Tuning a nanobody against CcmA

The starting design is a 118-residue nanobody modelled against the cell shape determination protein CcmA from Alphaproteobacteria.

Target sequence: MAEDKISILLSDVSIEGDLVEKDKIIVDAKISGDIKADDIEAHSNSSITGNITSKNAALGGKLKGNVNSDKIKIQKTAEIEGVLSQKTLAIEEGAKLKIKTETIK

Starting design: QVQLQESGGGLVQPGGSLRLSCAASGFTIINYTMSWVRQAPGEGREWVSSIIRRDDETYYADSVKGRFTIARDNVKNTLYLLMDSLKSDDTAVYYCARHSGSYRPDSWGQGTQVTVSS

The predicted pose of the binder on its target:
């Protein structure tokens, strides 16, 4: 039995409003609102409208909004529009981006 | 009393296949979204796959897409994970999890070990 707090958002869940978890949020569904957690994984079927705040963000789906994370990894399946604020940014070949980036220290 | 019991793990060579089973008791599996989640030693939990309650809609982590298949047998009240083209990175304890009316799993099995080693 794991003690970890893990949230798995799929098509049987519809979220309007802010989501706050300490540990990990996995998204593979449609979310409208802001998301905050230590680790956020947005998989290829995700569609997020809102802002993301985290330590680590792995983004593989559709995102319209701003991301403030220490580490942002944009995966090849991602379609992202917004402002990314990060300490480090990695972008895989194939991502579709309409972004402005800002390195924070 | 809700219980989930995984089985079917084992040692397999790279490129091999395994079928994991998760026998459910105390509830009817079709009425709940079910997930497979795995954990390698020293790592956090990694979501693998889910199947939506009362629907055949399935979801897969990008790392397993095209290699793994989640399936549900409502007669046997059992969830399956069919794993093909296994890689060393798939080595982990695999857990079955039930979602209630929330996106947070509320019940977990004890796990079954899968080891992919040449």
């Amino acid at each position: 039995m794991a003690e970890d707090k893990i949230s798995i958002l799929l098509s049987d869940v519809s979220i309007e409003g802010d989501l706050v978890e300490k540990d990990k949020i996995i998204v593979d569904a449609k979310i409208s609102g802001d998301i905050k957690a230590d680790d956020i994984e947005a998989h290829s079927n995700s569609s997020i409208t809102g802002n993301i705040t985290s330590k680590n963000a792995a983004l593989g789906g559709k995102l319209k909004g701003n991301v403030n994370s220490d580490k942002i990894k944009i995966q090849k399946t991602a379609e992202i529009e917004g402002v990314l604020s990060q300490k480090t940014l990695a972008i895989e070949e194939g991502a579709k981006l309409k972004i402005k980036t800002e390195t924070i220290k | 009393q809700v219980q989930l019991q995984e089985s079917g793990g084992g040692l397999v060579q790279p490129g091999g296949s395994l079928r994991l089973s998760c026998a459910a008791s105390g509830f009817t599996i079709i009425n709940y979204t079910m997930s497979w989640v795995r954990q390698a030693p020293g790592e956090g939990r990694e979501w693998v796959s889910s199947i939506i309650r009362r629907d055949d809609e399935t979801y897969y982590a990008d790392s397993v897409k095209g290699r793994f298949t989640i399936a549900r047998d409502n007669v046997k009240n059992t969830l399956y994970l069919l794993m093909d083209s296994l890689k060393s990175d798939d080595t982990a304890v695999y857990y079955c999890a039930r979602h209630s009316g929330s996106y947070r799993p509320d019940s977990w099995g004890q796990g079954t070990q899968v080891t992919v080693s040449s």

Numbering runs sequentially along each chain, not by an antibody scheme, and residues belong to the binder unless marked as the target's. Framework residues Arg45, Trp47 and Trp108 cover a patch that includes target Ile6, Ile8 and Leu10. CDR1 and CDR2 meet the loop around target Asp12, while CDR3 lies along the strand bearing target Ile8.

All structures and changes in binding here are predictions, not measurements. Each mutant is made from, and compared with, the best design so far, called the template.

1. Q: Tyr59 touches target Leu10, Ser11 and Asp28, and Tyr103 lies against target Leu9, Val13 and Ile15. How does a mutant with lysine in place of both fare? A: It probably falls far short of the template. No reliable pose emerges. Lysines may be poor substitutes for rings that cover largely nonpolar surface.

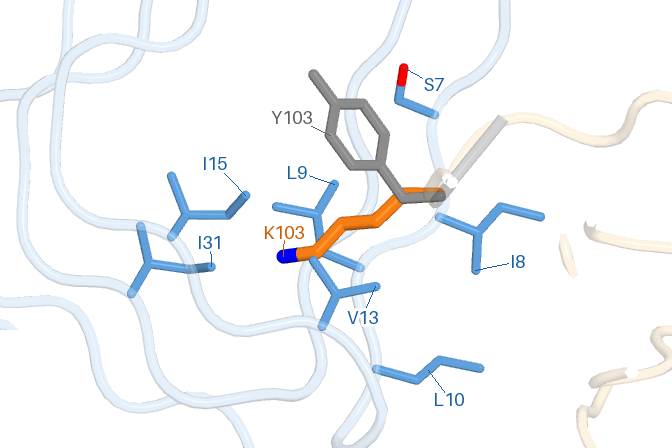
Lysine (orange) in place of Tyr103 (gray), laid onto the template's pose, with target residues including Leu9, Val13 and Ile15 in blue. Throughout, dashed lines are the polar contacts of just the one model drawn; the discussion ignores those that don't recur across predictions.

2. Q: Ser35 grazes target Ile8, and Pro105 grazes target Ile6 and Ile8. Do aspartate in place of Ser35 and leucine in place of Pro105 raise binding? A: They don't; predicted binding drops sharply. The pose is uncertain, but a charge beside a hydrophobic strand is a plausible cost.

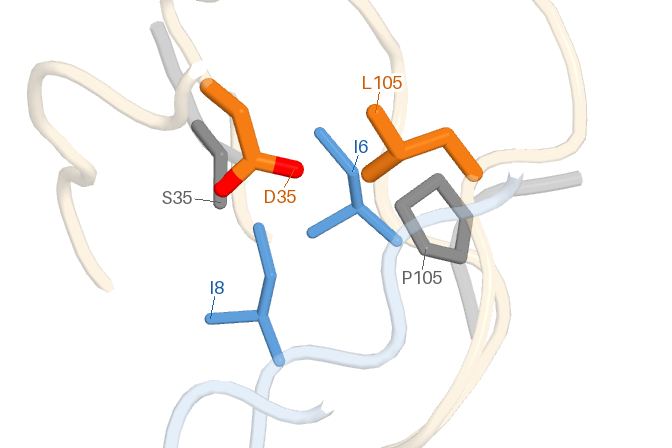
Aspartate in place of Ser35 and leucine in place of Pro105, with target Ile6 and Ile8.

3. Q: His99 rests on target Ile8. What comes of leucine in place of His99? A: No meaningful shift is predicted. Leucine covers the same residue, and Arg104 gains a hydrogen bond to target Ser7. Either side chain seems adequate for this packing, and His99 stays.

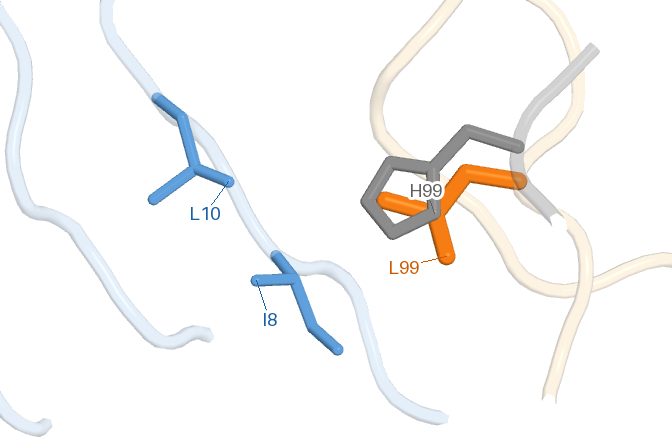
Leucine in place of His99, with target Ile8 and Leu10.

4. Q: Asp55, in CDR2, has no lasting contact with the target. How does serine in its place compare? A: It probably outperforms the template, and is carried forward. Serine makes no lasting contact either, so contacts don't explain the gain.

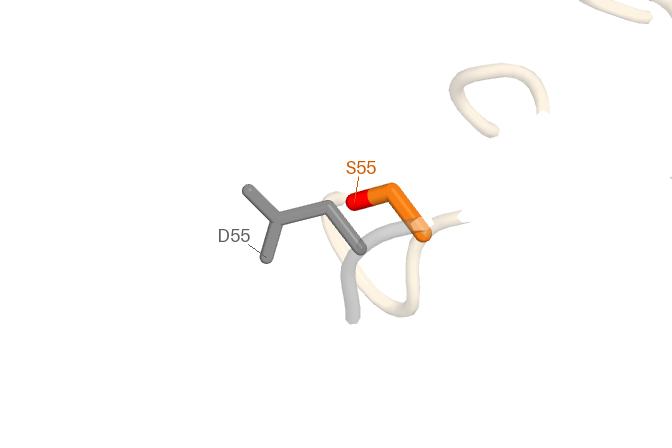
Serine in place of Asp55, with no target residue near enough to draw.

5. Q: Thr33 hydrogen-bonds to target Asp12, and Tyr59 to target Ser11. Do glutamate in place of Thr33 and methionine in place of Tyr59 strengthen binding? A: No, they are expected to weaken it greatly. No dependable pose is found. Glutamate may repel the aspartate, and losing the ring may cost packing.

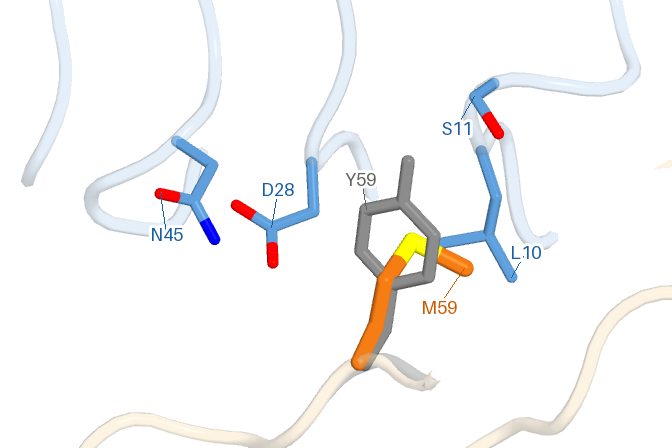
Methionine in place of Tyr59, laid onto the template's pose, with target Leu10, Ser11 and Asp28.

6. Q: Ser35 brushes target Ile8, and Ile52 sits against target Leu10 and Asp12. What follows from valine in place of Ser35 and asparagine in place of Ile52? A: A large predicted reduction. Both new residues only skim the target. His99 and Pro105 gain contacts with target Ile8, but Trp47 loses that residue, Tyr59 leaves target Leu10, and Glu57 loses its bond to target Ser11. Looser packing may be responsible.

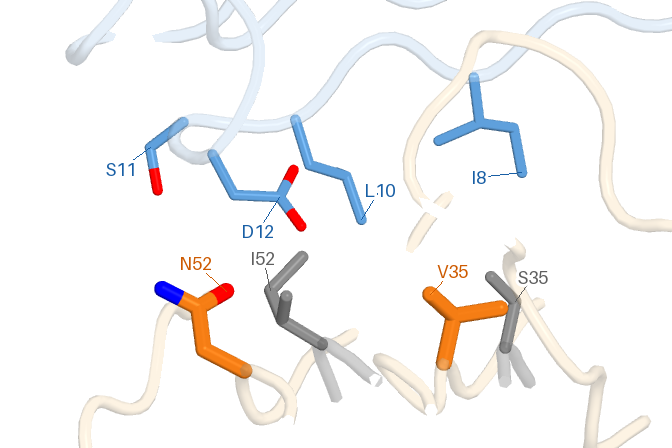
Valine in place of Ser35 and asparagine in place of Ile52, with target Ile8, Leu10, Ser11 and Asp12.

7. Q: Arg53 just reaches target Asp12, and Tyr59 covers target Leu10 and Ser11. How do isoleucine in place of Arg53 and arginine in place of Tyr59 perform? A: Probably far below the template. The mutant cannot be placed with confidence. Loss of the ring is again a suspect, though it is not tested alone.

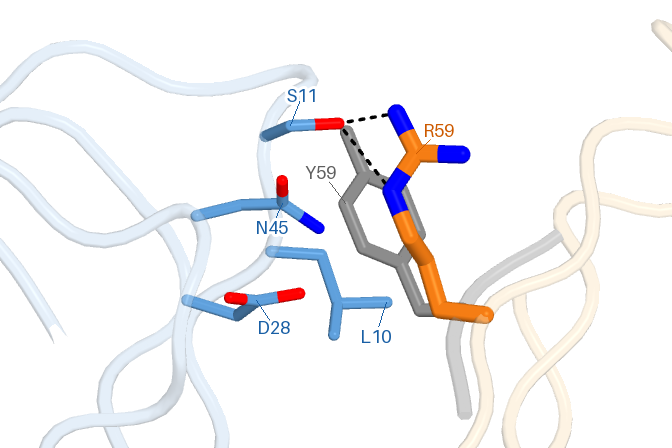
Arginine in place of Tyr59, with target Leu10, Ser11 and Asp28.

8. Q: Ile52 touches target Leu10 and Asp12, and Pro105 now rests on target Ile6. Do lysine in place of Ile52 and leucine in place of Pro105 raise binding? A: They are predicted to, and both enter the template. Lys52 forms a salt bridge with target Asp12. Leu105 nestles against target Ile6 and Ile8 and makes a backbone hydrogen bond to the former, plausibly using the amide hydrogen that proline lacks. Ser50 and Trp47 gain contacts with target Leu10 and Glu41, respectively. Meanwhile Thr33 and Glu57 lose their hydrogen bonds, and Glu57 ends up near target Asp12. Leucine's presence here suggests that aspartate was the trouble in mutant 2.

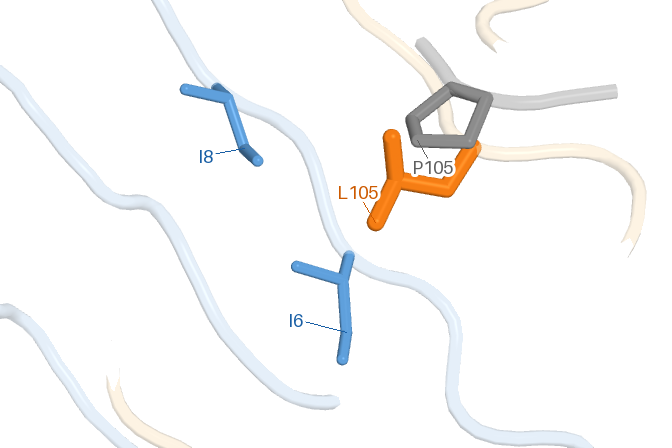
Leucine in place of Pro105, with target Ile6 and Ile8.

9. Q: Ser50 touches target Leu10, and Lys52 pairs with target Asp12. What is the outcome of arginine in place of both? A: A steep fall in predicted binding. No trustworthy pose results. Arginine may be too bulky for the space serine fills, but the two effects can't be separated.

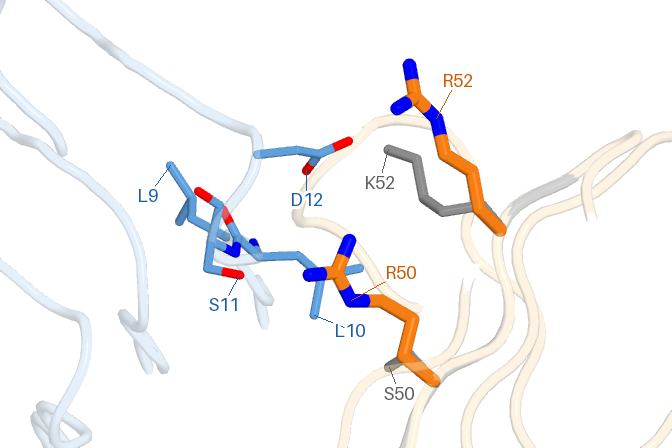
Arginine in place of Ser50 and Lys52, laid onto the template's pose, with target Leu10 and Asp12.

10. Q: Lys52 bridges to target Asp12, while Asp106 has no steady partner on the target. How do asparagine in place of Lys52 and alanine in place of Asp106 compare? A: They probably underperform the template by a wide margin. The salt bridge becomes a hydrogen bond, likely a weaker link, and Ala106 stays out of contact. Arg45 gains a bond to the backbone of target Met1.

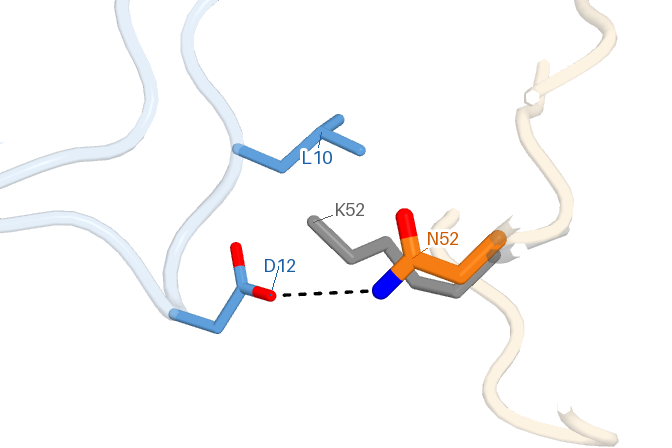
Asparagine in place of Lys52, with target Leu10 and Asp12.

11. Q: Tyr59 now covers target Leu10 and hydrogen-bonds to target Asp12, and Arg104 forms a salt bridge with target Glu21. Do valine in place of Tyr59 and leucine in place of Arg104 improve binding? A: They don't; computed binding is much lower. There is no convincing pose to inspect, but giving up both a broad ring and a charge pair could explain it.

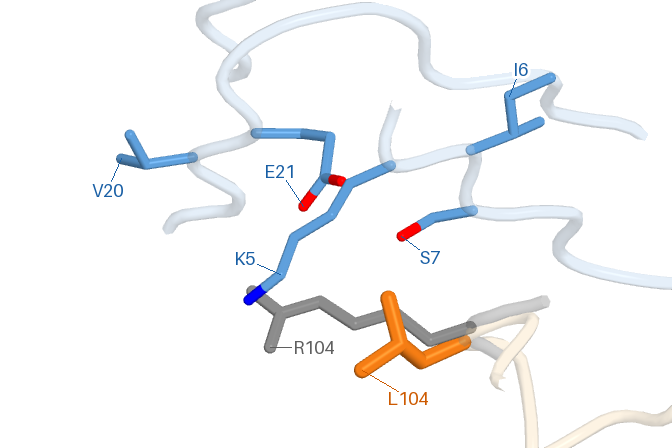
Leucine in place of Arg104, with target Lys5, Ile6 and Glu21.

12. Q: Tyr103 spans target Leu9, Val13 and Ile15, and Arg104 pairs with target Glu21. What results from leucine in place of each? A: A large predicted loss. Leu103 keeps a backbone bond to target Ile8 and packing with target Leu9, but misses the other two residues. Leu104 settles against target Lys5 and Ile6, apparently too little return for the lost reach and salt bridge.

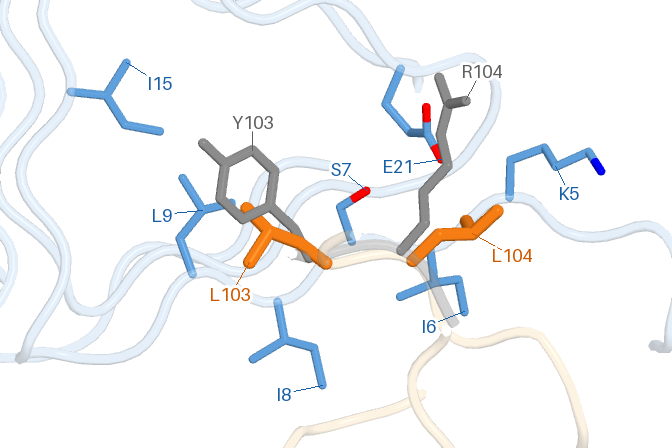
Leucine in place of Tyr103 and Arg104, with target Ile6, Leu9, Ile15 and Glu21.

13. Q: How does leucine in place of Lys52, the partner of target Asp12, fare on its own? A: It probably trails the template badly. Leucine touches the aspartate but cannot pair with its charge, the likely cause. Tyr59 gains contacts with target Ser11, while Ser50 loses target Leu10 and Trp47 loses target Glu41.

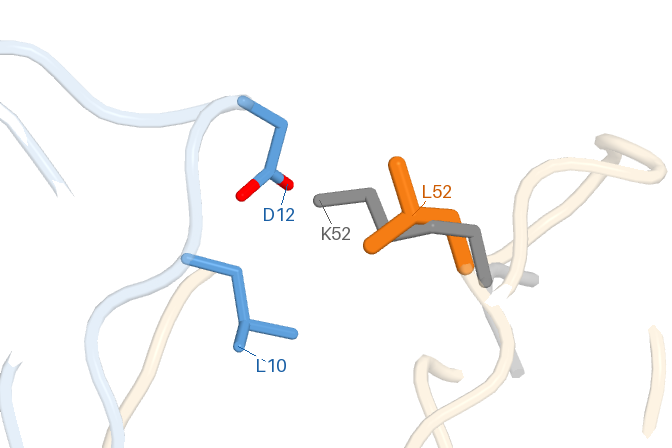
Leucine in place of Lys52, with target Leu10 and Asp12.

14. Q: Lys52 engages target Asp12, and His99 leans on target Ile8. Do leucine in place of Lys52 and alanine in place of His99 raise binding? A: No, modelled binding falls heavily. The salt bridge again gives way to simple packing, and Ala99 makes no steady contact. Leucine alone already does great harm, so alanine's share is unclear.

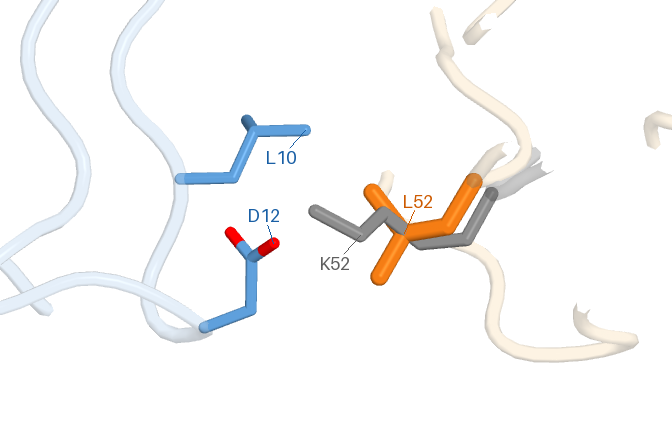
Leucine in place of Lys52 in the double mutant, with target Leu10 and Asp12.

15. Q: What happens with only asparagine in place of Lys52, opposite target Asp12? A: A predicted reduction. Asn52 hydrogen-bonds to the aspartate, which may recover part of what the salt bridge offers and explain why it costs less than leucine. The drop is milder than in mutant 10, suggesting that Asp106 matters in a way its contacts don't reveal.

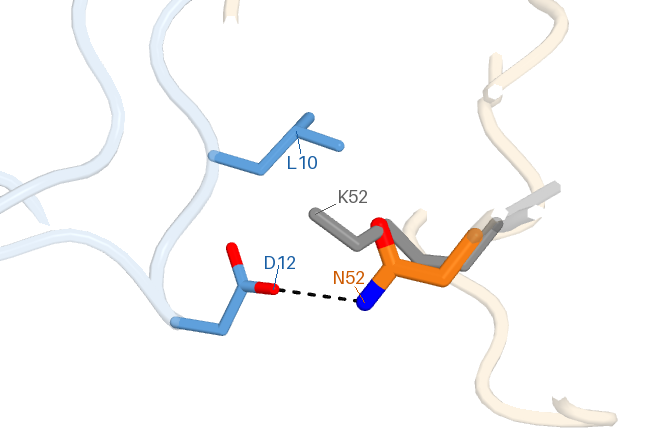
Asparagine alone in place of Lys52, with target Leu10 and Asp12.

16. Q: Glu57 lies near target Asp12, and Gly101 in CDR3 makes no lasting contact. How do lysine in place of Glu57 and asparagine in place of Gly101 compare? A: They probably outperform the template, and both are kept. Neither new residue holds a steady contact. Relief of repulsion between two acids is a reasonable explanation, though Asn101 may also contribute.

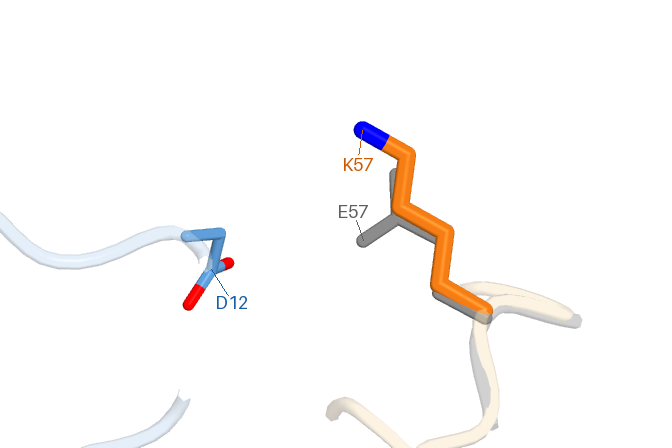
Lysine in place of Glu57, with target Asp12.

17. Q: His99 touches target Ile8, and Tyr103 covers target Leu9, Val13 and Ile15. Do isoleucine in place of His99 and threonine in place of Tyr103 increase binding? A: They don't; they are expected to lower it. Ile99 retains the packing. Thr103 keeps the backbone bond and adds a hydrogen bond to target Ser7, but loses target Val13 and Ile15, again suggesting that reach matters.

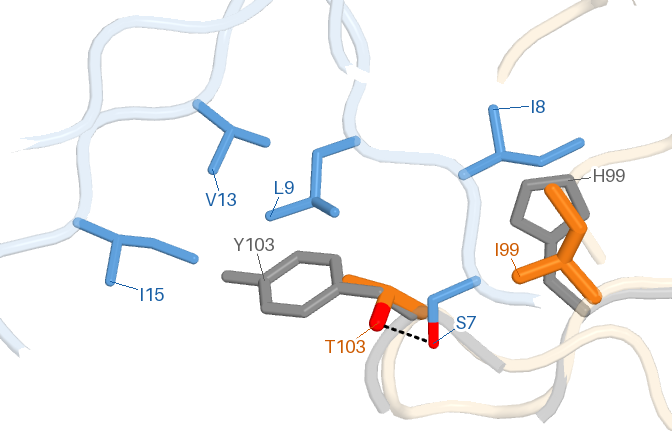
Isoleucine in place of His99 and threonine in place of Tyr103, with target Ser7, Ile8, Leu9, Val13 and Ile15.

18. Q: Lys57 has no steady partner on the target. What is the effect of arginine in its place? A: No appreciable change is predicted, and lysine stays. Arginine only brushes target Asp12, so the two positive side chains seem interchangeable here.

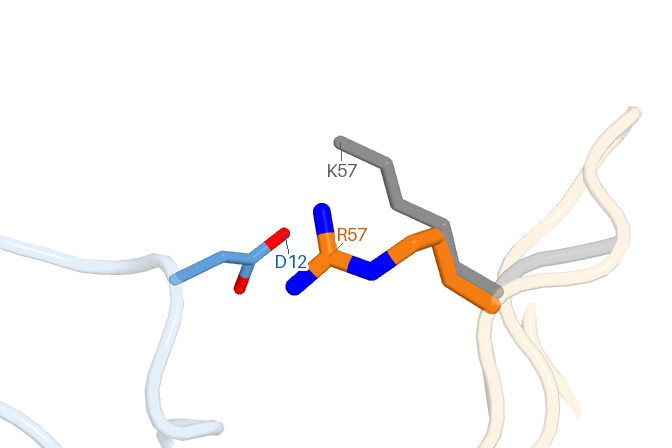
Arginine in place of Lys57, with target Asp12.

19. Q: Tyr59 lies against target Leu10 and Asp12, hydrogen-bonding to the latter. How does phenylalanine in place of Tyr59 fare? A: It probably matches the template, which keeps tyrosine. The ring's packing survives, the hydrogen bond goes, and Lys57 gains a salt bridge to target Asp12. The hydroxyl seems dispensable, or the new bridge makes up for it.

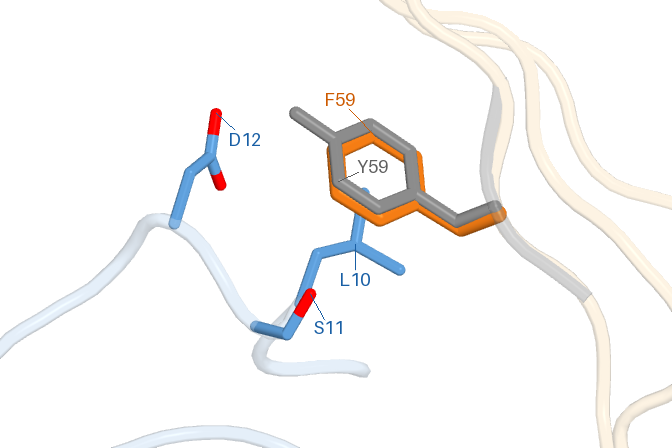
Phenylalanine in place of Tyr59, with target Leu10, Ser11 and Asp12.

The best design is mutant 16, which carries Lys52, Ser55, Lys57, Asn101 and Leu105 and is predicted to bind far better than the starting design.

Final design: QVQLQESGGGLVQPGGSLRLSCAASGFTIINYTMSWVRQAPGEGREWVSSIKRRSDKTYYADSVKGRFTIARDNVKNTLYLLMDSLKSDDTAVYYCARHSNSYRLDSWGQGTQVTVSS

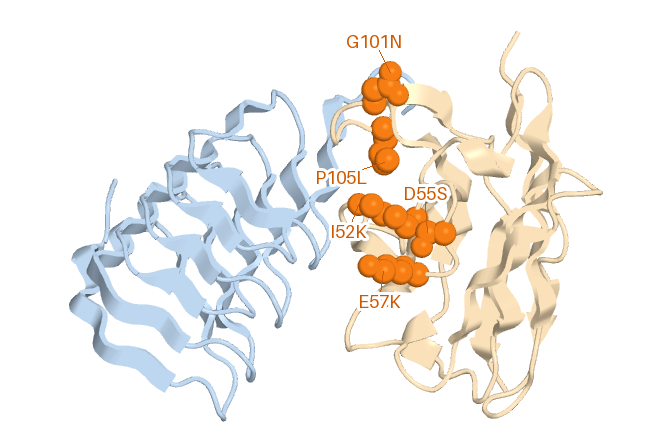
The whole final complex, with the target pale blue, the binder pale orange and side chains that differ from the start as orange spheres.

The predictions favor a binder that covers target Ile6, Ile8 and Leu10 with nonpolar surface, supplied here by Trp47, Leu105 and Trp108, and pairs with the strand's backbone through positions 103 and 105. They favor a large ring at 103 to reach target Val13 and Ile15, and tyrosine or phenylalanine at 59, although the evidence against other side chains at both sites comes from double mutants. Position 99 accepts histidine or leucine.

Around that core, the predictions favor positive charge facing the target's acids: most clearly lysine at 52 for target Asp12, and more tentatively arginine at 104 for target Glu21 and either lysine or arginine at 57. They argue against leucine or asparagine at 52 and, less directly, against acids at 33, 35 or 57, a bulky charged residue at 50, and alanine in place of Asp106.